The target is a lasso peptide biosynthesis B2 protein from Rhodococcus, or possibly one domain of it. The binder is a 113-residue nanobody, and both chains are numbered sequentially, without an antibody numbering scheme.

Target sequence: MTTALGLERSEIAVGFPRMVTVRVAVAVARFLAACKPVQIERTLGILARGAKPASAQHATRIRKEVVAVSSRCAGQYCLQRAIAVVLLSRIEGVWPDWCAGARIDPFMAHSWIEVDGAPVGEVFTNGFYAKMITVTARKEQG

Starting nanobody: DVQLVESGGGLVQPGGSLRLSCAASESFFSNWFVAWYRQGPGEQRELVAVITYRGATRYADSVKGRFTISRDNAKNMVYLLMSNLRPEDTAVYYCNRGSSGPWGQGTQVTVSS

Modelled complex:
């Protein structure tokens, strides 16, 4: 099972007003994903301030909405997908952990979101990637 | 295609040390990960070490404890400090932002017994 193929299906219905909001977030995420990593991390860190932790249920729904409106959110687009999810979450006052990491053998890099230390909507479990970057809503950021 | 410039290779005795350098353009620095690879004669290119833009590192098991990857953001440089070198470390060393090309010419490290 690989969500990394960019062929994730989402059966969630996204109504017209929500579809516009989600598509705008996906578009903003596309531009952010093209920025330097320091700029992305700084921007997301600023946005995470003041947000409440997201629930797994909420984060799952947001991720399904992003996949439903954007077929590009996989592979390199995993960065765009993860950014879009946290942007939408912030609009609703919450923030899941935004993560990026790698594994060495074979070398693979990925970006995803976590709630309570668990990846959301991914086919892998904790430890598959060495988590190297995290943006969290907690005040003491690493 | 922007190529990275590797340097710092040479001939060294077993147990010796070398510091390899990778000069990176601004576009190279926009990558989340920078890695050193090596390729011995007749062998497949293998990953040696990875560093993130914030300095988190990972190493291949064969070099843990002997090699250190680092970066200097002010100079746009990535380094590989190789210590306690062994003949089996003989290879052409490359830096890259992933596992695919384009590859530079690399820098030769030869550890002669």
């Amino acid at each position: 099972m690989t969500t990394a193929l960019g062929l994730e299906r989402s059966e969630i219905a996204v109504g017209f007003p929500r579809m516009v909001t989600v598509r705008v977030a996906v578009a903003v995420a596309r531009f952010l994903a093209a920025c330097k990593p320091v700029q992305i991390e700084r921007t997301l860190g600023i946005l995470a301030r003041g947000a409440k932790p997201a629930s797994a249920q909420h984060a799952t729904r947001i991720r399904k909405e992003v996949v439903a409106v954007s077929s590009r959110c996989a592979g390199q687009y995993c960065l765009q997908r993860a950014i879009a999810v946290v942007l939408l979450s912030r609009i609703e006052g919450v923030w899941p952990d935004w993560c990026a990491g790698a594994r060495i053998d074979p070398f693979m890099a990925h970006s995803w979101i976590e709630v309570d230390g668990a990846p959301v909507g991914e086919v892998f479990t904790n430890g598959f990637y060495a988590k190297m970057i995290t943006v969290t809503a907690r005040k003491e950021q690493g | 295609d922007v190529q990275l410039v590797e340097s710092g290779g040479g001939l060294v005795q077993p147990g010796g040390s070398l510091r390899l350098s990778c000069a990176a353009s601004e576009s190279f620095f926009s990558n989340w990960f920078v890695a050193w690879y090596r390729q011995g004669p007749g062998e497949q290119r293998e990953l040696v070490a990875v560093i993130t833009y914030r300095g988190a590192t990972r190493y291949a098991d064969s070099v843990k404890g002997r090699f250190t990857i680092s970066r200097d953001n002010a100079k746009n440089m990535v380094y590989l400090l190789m210590s306690n070198l062994r003949p089996e470390d003989t290879a052409v060393y490359y830096c890259n932002r992933g596992s695919s090309g384009p590859w530079g010419q690399g820098t030769q490290v030869t550890v002669s017994s």

The target's site is largely hydrophobic. Helices supply Pro37, Val38, Ile40, Glu41 and Leu79; strands supply Trp98, Ala100, Gly101, Ala102, Ala109, Ala130, Met132 and Ile133; and loops add Lys36, Ile104 and Phe107.

Every structure and outcome here is computed, with nothing measured in a laboratory. Each step makes its replacements in the incumbent, the best design so far, and is judged against it.

In CDR1, the binder's Phe33 rests on the target's Gly101, Ala102, Phe107, Ala109 and Met132, while its CDR3 Gly98 grazes Phe107. What do p.Phe33Met and p.Gly98Ile together do to the interaction?

Result: They loosen the predicted interaction, and the incumbent stays. The variant has no reliable pose. Flexible methionine may fill the ring's place poorly, or isoleucine may crowd its neighbours; this step cannot separate the two.

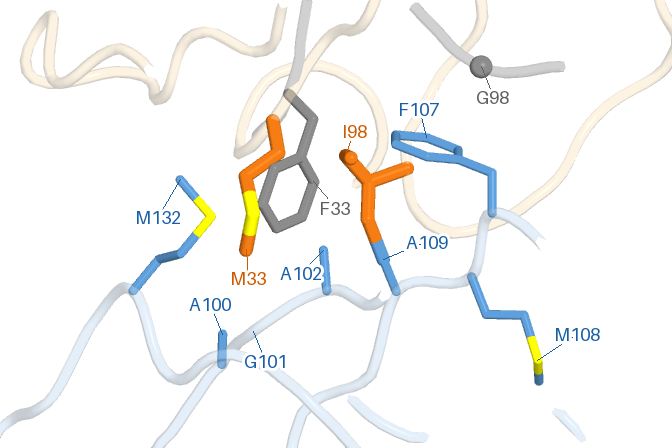
Replacements p.Phe33Met and p.Gly98Ile near the target's Gly101, Ala102, Phe107, Ala109 and Met132, with old side chains gray, new ones orange and target residues blue. Here and below, any dashes link polar atoms that lie close in one sampled model; the discussion ignores those that don't recur across predictions.

The binder's Trp32, in CDR1, lies against the target's Pro37, Ile40, Leu79, Trp98 and Ile133. Its CDR2 Tyr53 meets Pro37, Val38, Glu41 and Ile133, hydrogen-bonding to Glu41. What verdict would you give p.Trp32Phe with p.Tyr53Val?

Result: Strongly unfavourable; predicted binding falls steeply, and no dependable pose emerges. Both replacements shrink large rings, probably leaving hydrophobic surface uncovered, though neither can be blamed alone.

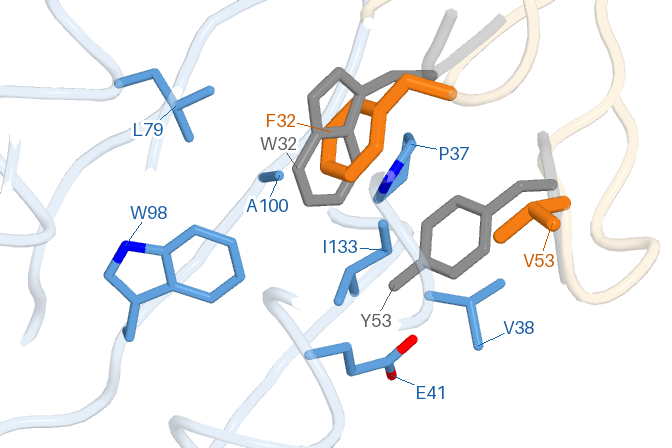
Replacements p.Trp32Phe and p.Tyr53Val beside the target's Pro37, Val38, Glu41, Leu79, Trp98 and Ile133.

The binder's Val50, in CDR2, sits against the target's Phe107. Could you tell me whether p.Val50Ala improves affinity?

Result: No, predicted affinity drops, and the binder's placement becomes uncertain. Losing two methyl groups may remove support for the target's ring or for neighbouring binder side chains.

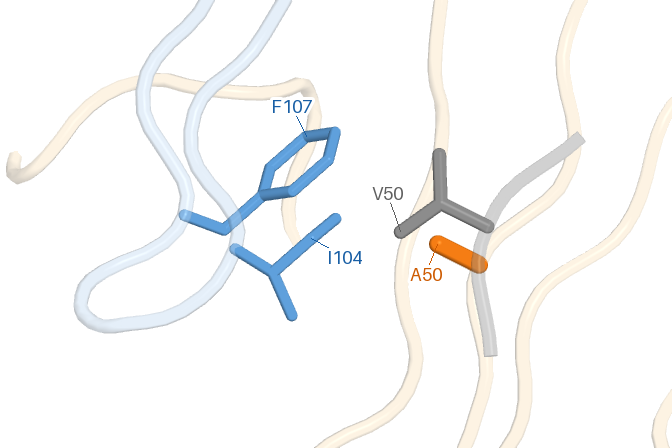
Replacement p.Val50Ala near the target's Ile104 and Phe107.

The binder's Trp32 spans the target's surface from Pro37, Ile40 and Leu79 to Trp98 and Ile133. If we make p.Trp32Thr alone, do we lose affinity?

Result: Yes, computed affinity falls, with no trustworthy pose. Small, partly polar threonine presumably cannot bridge helix and strand as the broad indole ring does.

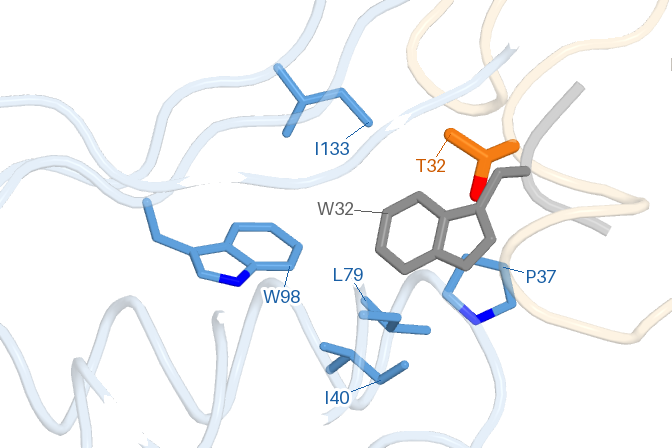
Replacement p.Trp32Thr among the target's Pro37, Ile40, Leu79, Trp98 and Ile133.

While the binder's Trp32 occupies that hydrophobic patch, its CDR2 Tyr59 only brushes the target's Ile104. How do p.Trp32Asp and p.Tyr59Asn affect the interaction?

Result: They greatly loosen the modelled interaction, leaving the pose unresolved. Burying a carboxylate among nonpolar side chains is usually costly, which makes Asp32 the natural suspect, but Asn59 may contribute.

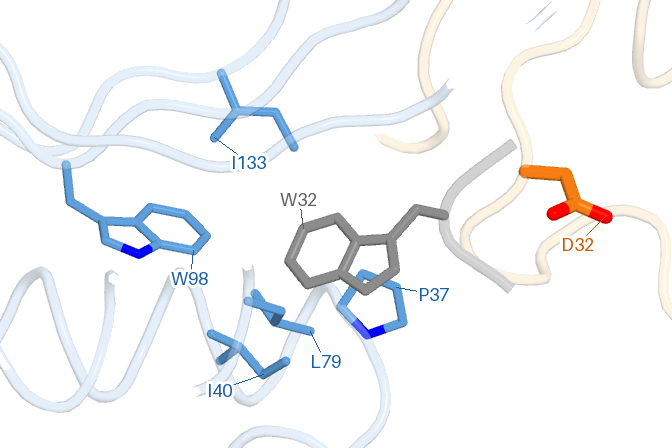
Replacement p.Trp32Asp with the target's Pro37, Ile40, Leu79, Trp98 and Ile133.

The binder's Tyr53 covers the target's Pro37, Val38 and Ile133 and both touches and hydrogen-bonds to Glu41. What is your verdict on p.Tyr53Leu?

Result: Very unfavourable; expected binding goes far down, and no convincing pose remains. Hydrophobicity alone seems insufficient here, perhaps because branched leucine lacks the ring's reach and flat face.

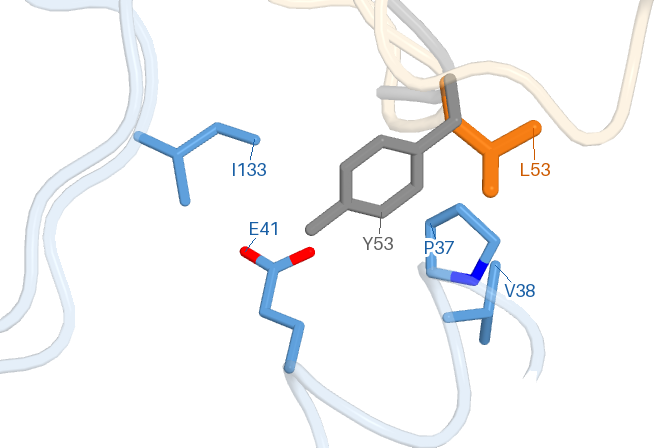
Replacement p.Tyr53Leu facing the target's Pro37, Val38, Glu41 and Ile133.

The binder's Trp32 and Tyr53 share the target's Pro37 and Ile133 as partners. Would you say that p.Trp32Ile with p.Tyr53Ile improves affinity?

Result: No, predicted affinity drops sharply, and the binder cannot be placed reliably. The effects are entangled, but they fit the idea that compact aliphatic side chains cannot stand in for these rings.

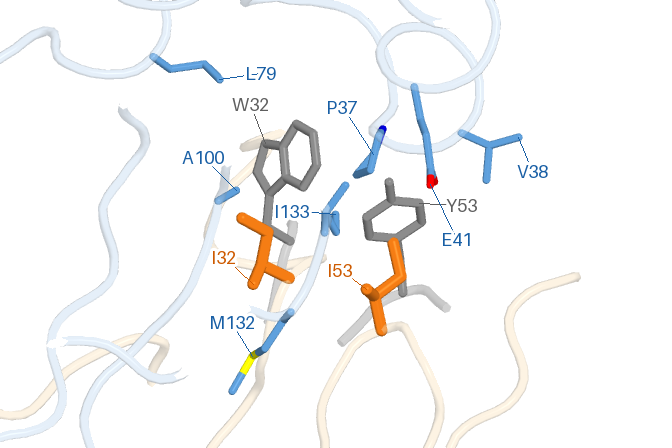
Replacements p.Trp32Ile and p.Tyr53Ile near the target's Pro37, Val38, Glu41, Leu79, Met132 and Ile133.

The binder's Arg58, in CDR2, leans on the target's Ile104 and Ala130. If we make p.Arg58Asp, do we lose affinity?

Result: Yes, modelled affinity falls, and the pose is in doubt. Arginine has no salt bridge to the target here, so its long hydrocarbon stem may be what counts. Aspartate is shorter and would bring its charge close to nonpolar surface.

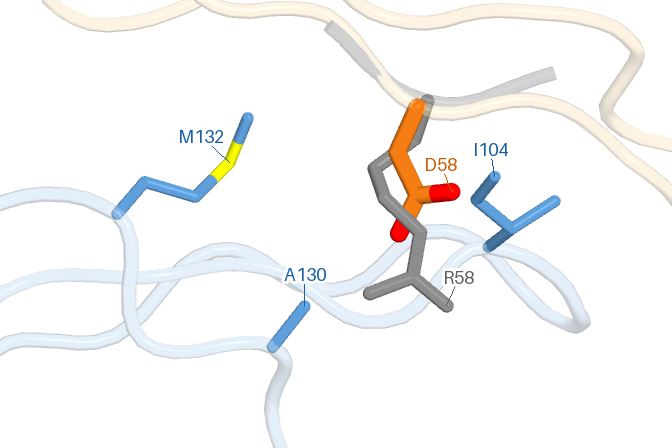
Replacement p.Arg58Asp beside the target's Ile104, Ala130 and Met132.

The binder's Asn31, in CDR1, just skims the target's Pro37. What does p.Asn31Phe do to the interaction?

Result: Nothing notable; the predicted interaction holds, and the incumbent keeps its place. Phenylalanine also only skims Pro37, so the added ring apparently finds little to grip.

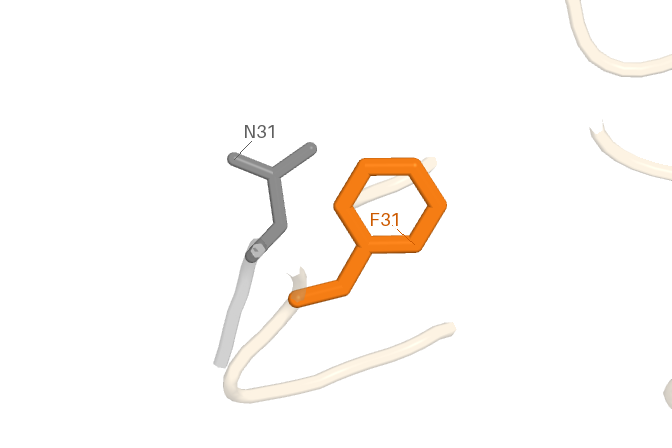
Replacement p.Asn31Phe, with no target residue close enough to be drawn.

The binder's Phe29, also in CDR1, makes only glancing contact with the target's Pro37. How would you judge p.Phe29Ala?

Result: Favourable; predicted binding goes up, and this variant becomes the incumbent. Ala29 lightly touches the target's Lys36 and Pro37, and the binder's Ser99 now meets Phe107. Removing an underused ring may let the loops settle differently, although that explanation is indirect.

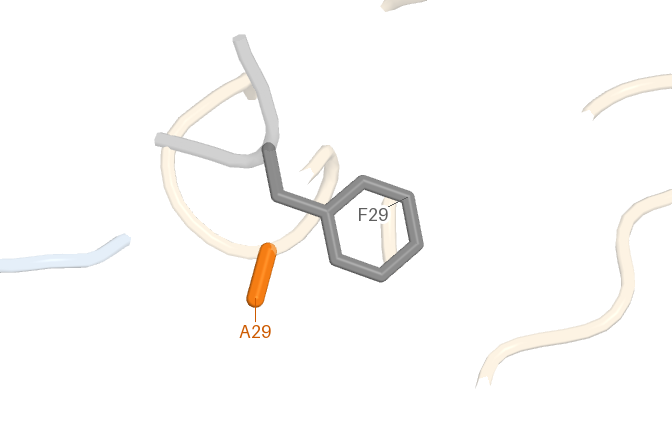
Replacement p.Phe29Ala, with no target residue near enough to show.

In this incumbent, the binder's Phe33 lies on the target's Gly101, Ala102, Ala109 and Met132. Can you tell whether p.Phe33Asn improves affinity?

Result: No, computed affinity plunges, with no credible pose. Glycine and alanine leave room that a ring can fill, whereas a short polar amide probably leaves a gap and finds few hydrogen-bond partners.

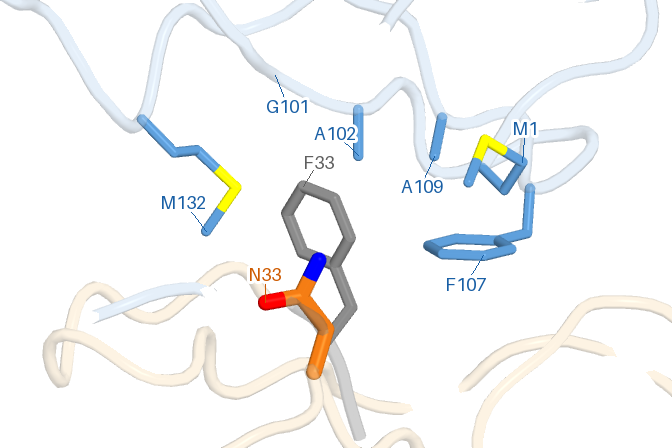
Replacement p.Phe33Asn, laid onto the earlier design's pose, near the target's Gly101, Ala102, Phe107, Ala109 and Met132.

The binder's Tyr53 still contacts the target's Pro37, Val38, Glu41 and Ile133, with its hydrogen bond to Glu41. If we make p.Tyr53Phe, do we lose affinity?

Result: No, we gain predicted affinity, and Phe53 joins Ala29 in the incumbent. The hydrogen bond disappears, but the ring keeps the same neighbours. Read alongside the leucine variant, this suggests that the aromatic face matters, while the hydroxyl may not repay the cost of shedding its water.

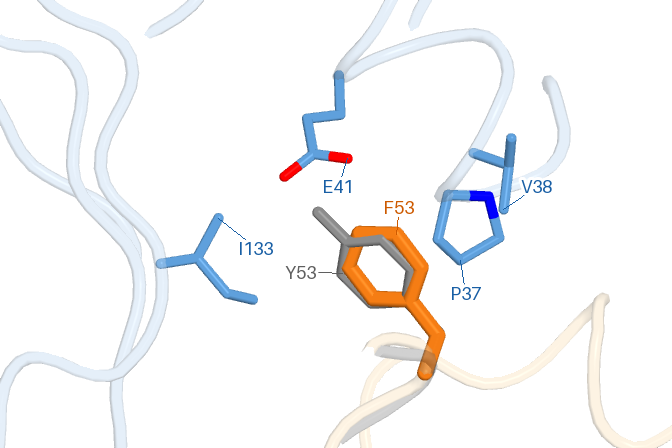
Replacement p.Tyr53Phe against the target's Pro37, Val38, Glu41 and Ile133.

The binder's Asn31 remains at the fringe, grazing the target's Pro37. What does p.Asn31Tyr do to the interaction?

Result: It loosens the predicted interaction, so Asn31 stays. Tyr31 also just grazes Pro37. The binder's Ala29 gains contact with the target's Val38, but Phe33 loses Gly101 and Met132, hinting at a shift in CDR1. Bulk alone is a poor explanation, since phenylalanine is neutral here in an earlier incumbent.

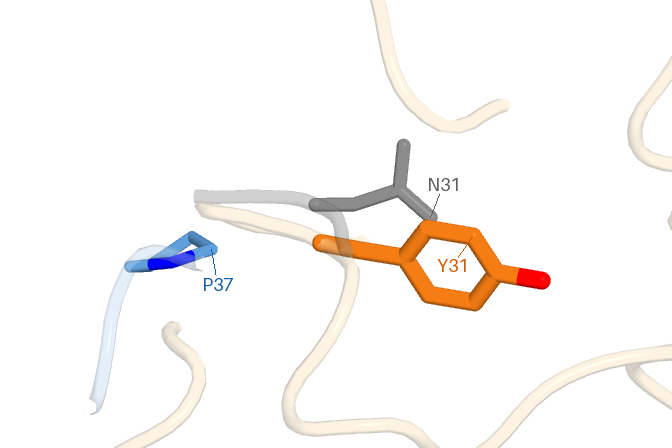
Replacement p.Asn31Tyr near the target's Pro37.

The binder's Ser30, in CDR1, brushes the target's Lys36 and Pro37, and its Gly98 brushes Phe107. What verdict would you give p.Ser30Lys with p.Gly98Pro?

Result: Favourable; modelled binding rises, and both enter the incumbent. Lys30 stays peripheral, while Pro98 presses against the target's Phe107. The binder's Ala56 gains contact with the target's Met132 as Phe33 loses it. Proline may stiffen CDR3 and offer Phe107 a nonpolar surface, but the credit belongs to the pair.

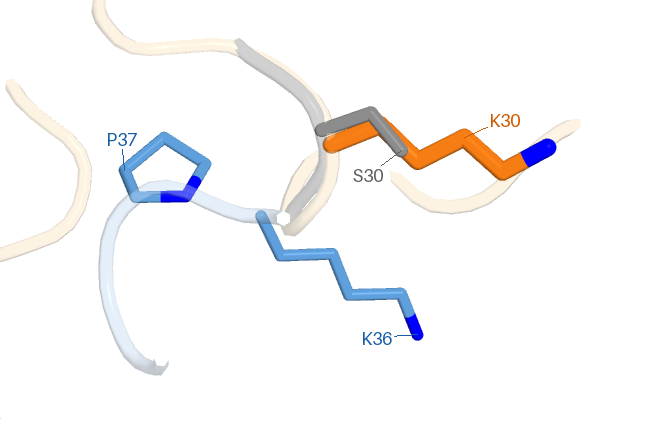
Replacement p.Ser30Lys near the target's Lys36 and Pro37.

The binder's Arg54, in CDR2, lies against the target's Glu41 and forms a salt bridge with it. Would you expect p.Arg54Asn to improve affinity?

Result: Yes, predicted affinity improves, and the incumbent takes up Asn54. A hydrogen bond to Glu41 replaces the salt bridge. A short amide may satisfy the glutamate at less cost than pinning down a long, flexible arginine.

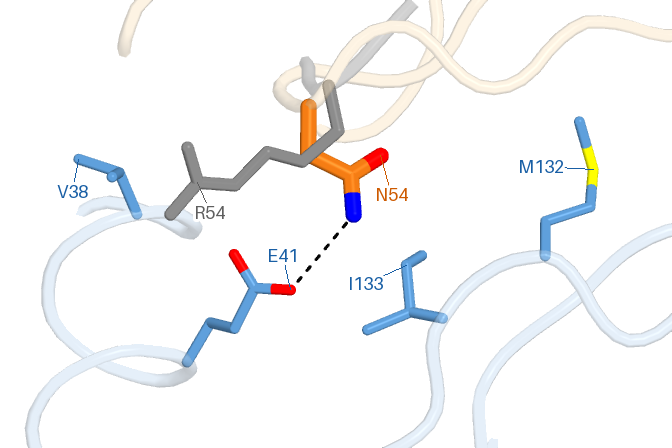
Replacement p.Arg54Asn with the target's Val38, Glu41, Met132 and Ile133.

The best design overall carries p.Phe29Ala, p.Ser30Lys, p.Tyr53Phe, p.Arg54Asn and p.Gly98Pro. It is predicted to bind far better than the starting nanobody, and its interface is modelled with confidence.

Final nanobody: DVQLVESGGGLVQPGGSLRLSCAASESFAKNWFVAWYRQGPGEQRELVAVITFNGATRYADSVKGRFTISRDNAKNMVYLLMSNLRPEDTAVYYCNRPSSGPWGQGTQVTVSS

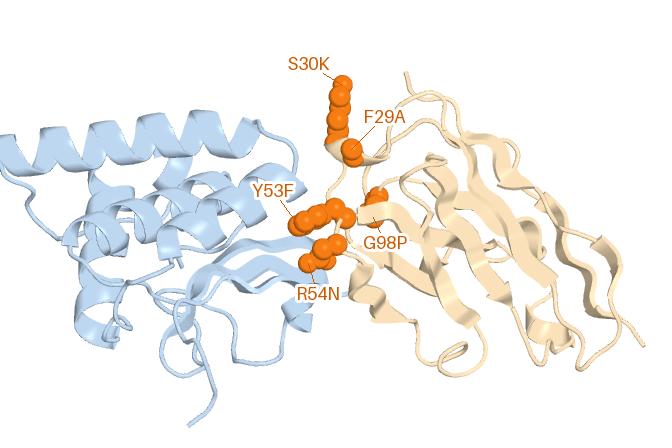
The whole final complex, with the target pale blue, the binder pale orange and side chains that differ from the start as orange spheres.

For this target, the predictions favour an aromatic core on the binder: Trp32 across the target's Pro37, Ile40, Leu79, Trp98 and Ile133; Phe33 on Ala102, Phe107 and Ala109; and Phe53 over Pro37, Val38, Glu41 and Ile133. Beside it, they prefer asparagine to arginine at binder position 54 as a partner for the target's Glu41.

Around that core, the binder's Leu47 covers the target's Ile104 and Phe107, Arg58 covers Ile104 and Ala130, and Thr52 and Ala56 meet Met132, though of these only position 58 is tested. The binder's Pro98 adds contact with Phe107, with a benefit seen only alongside Lys30. At the rim, alanine is preferred to phenylalanine at binder position 29.

The predictions argue against small polar side chains at binder positions 32 and 33, an aliphatic one at 53, alanine at 50, aspartate at 58 and tyrosine at 31. They favour keeping large rings where the target offers broad hydrophobic surface and sparing the bulk where the binder only skims it.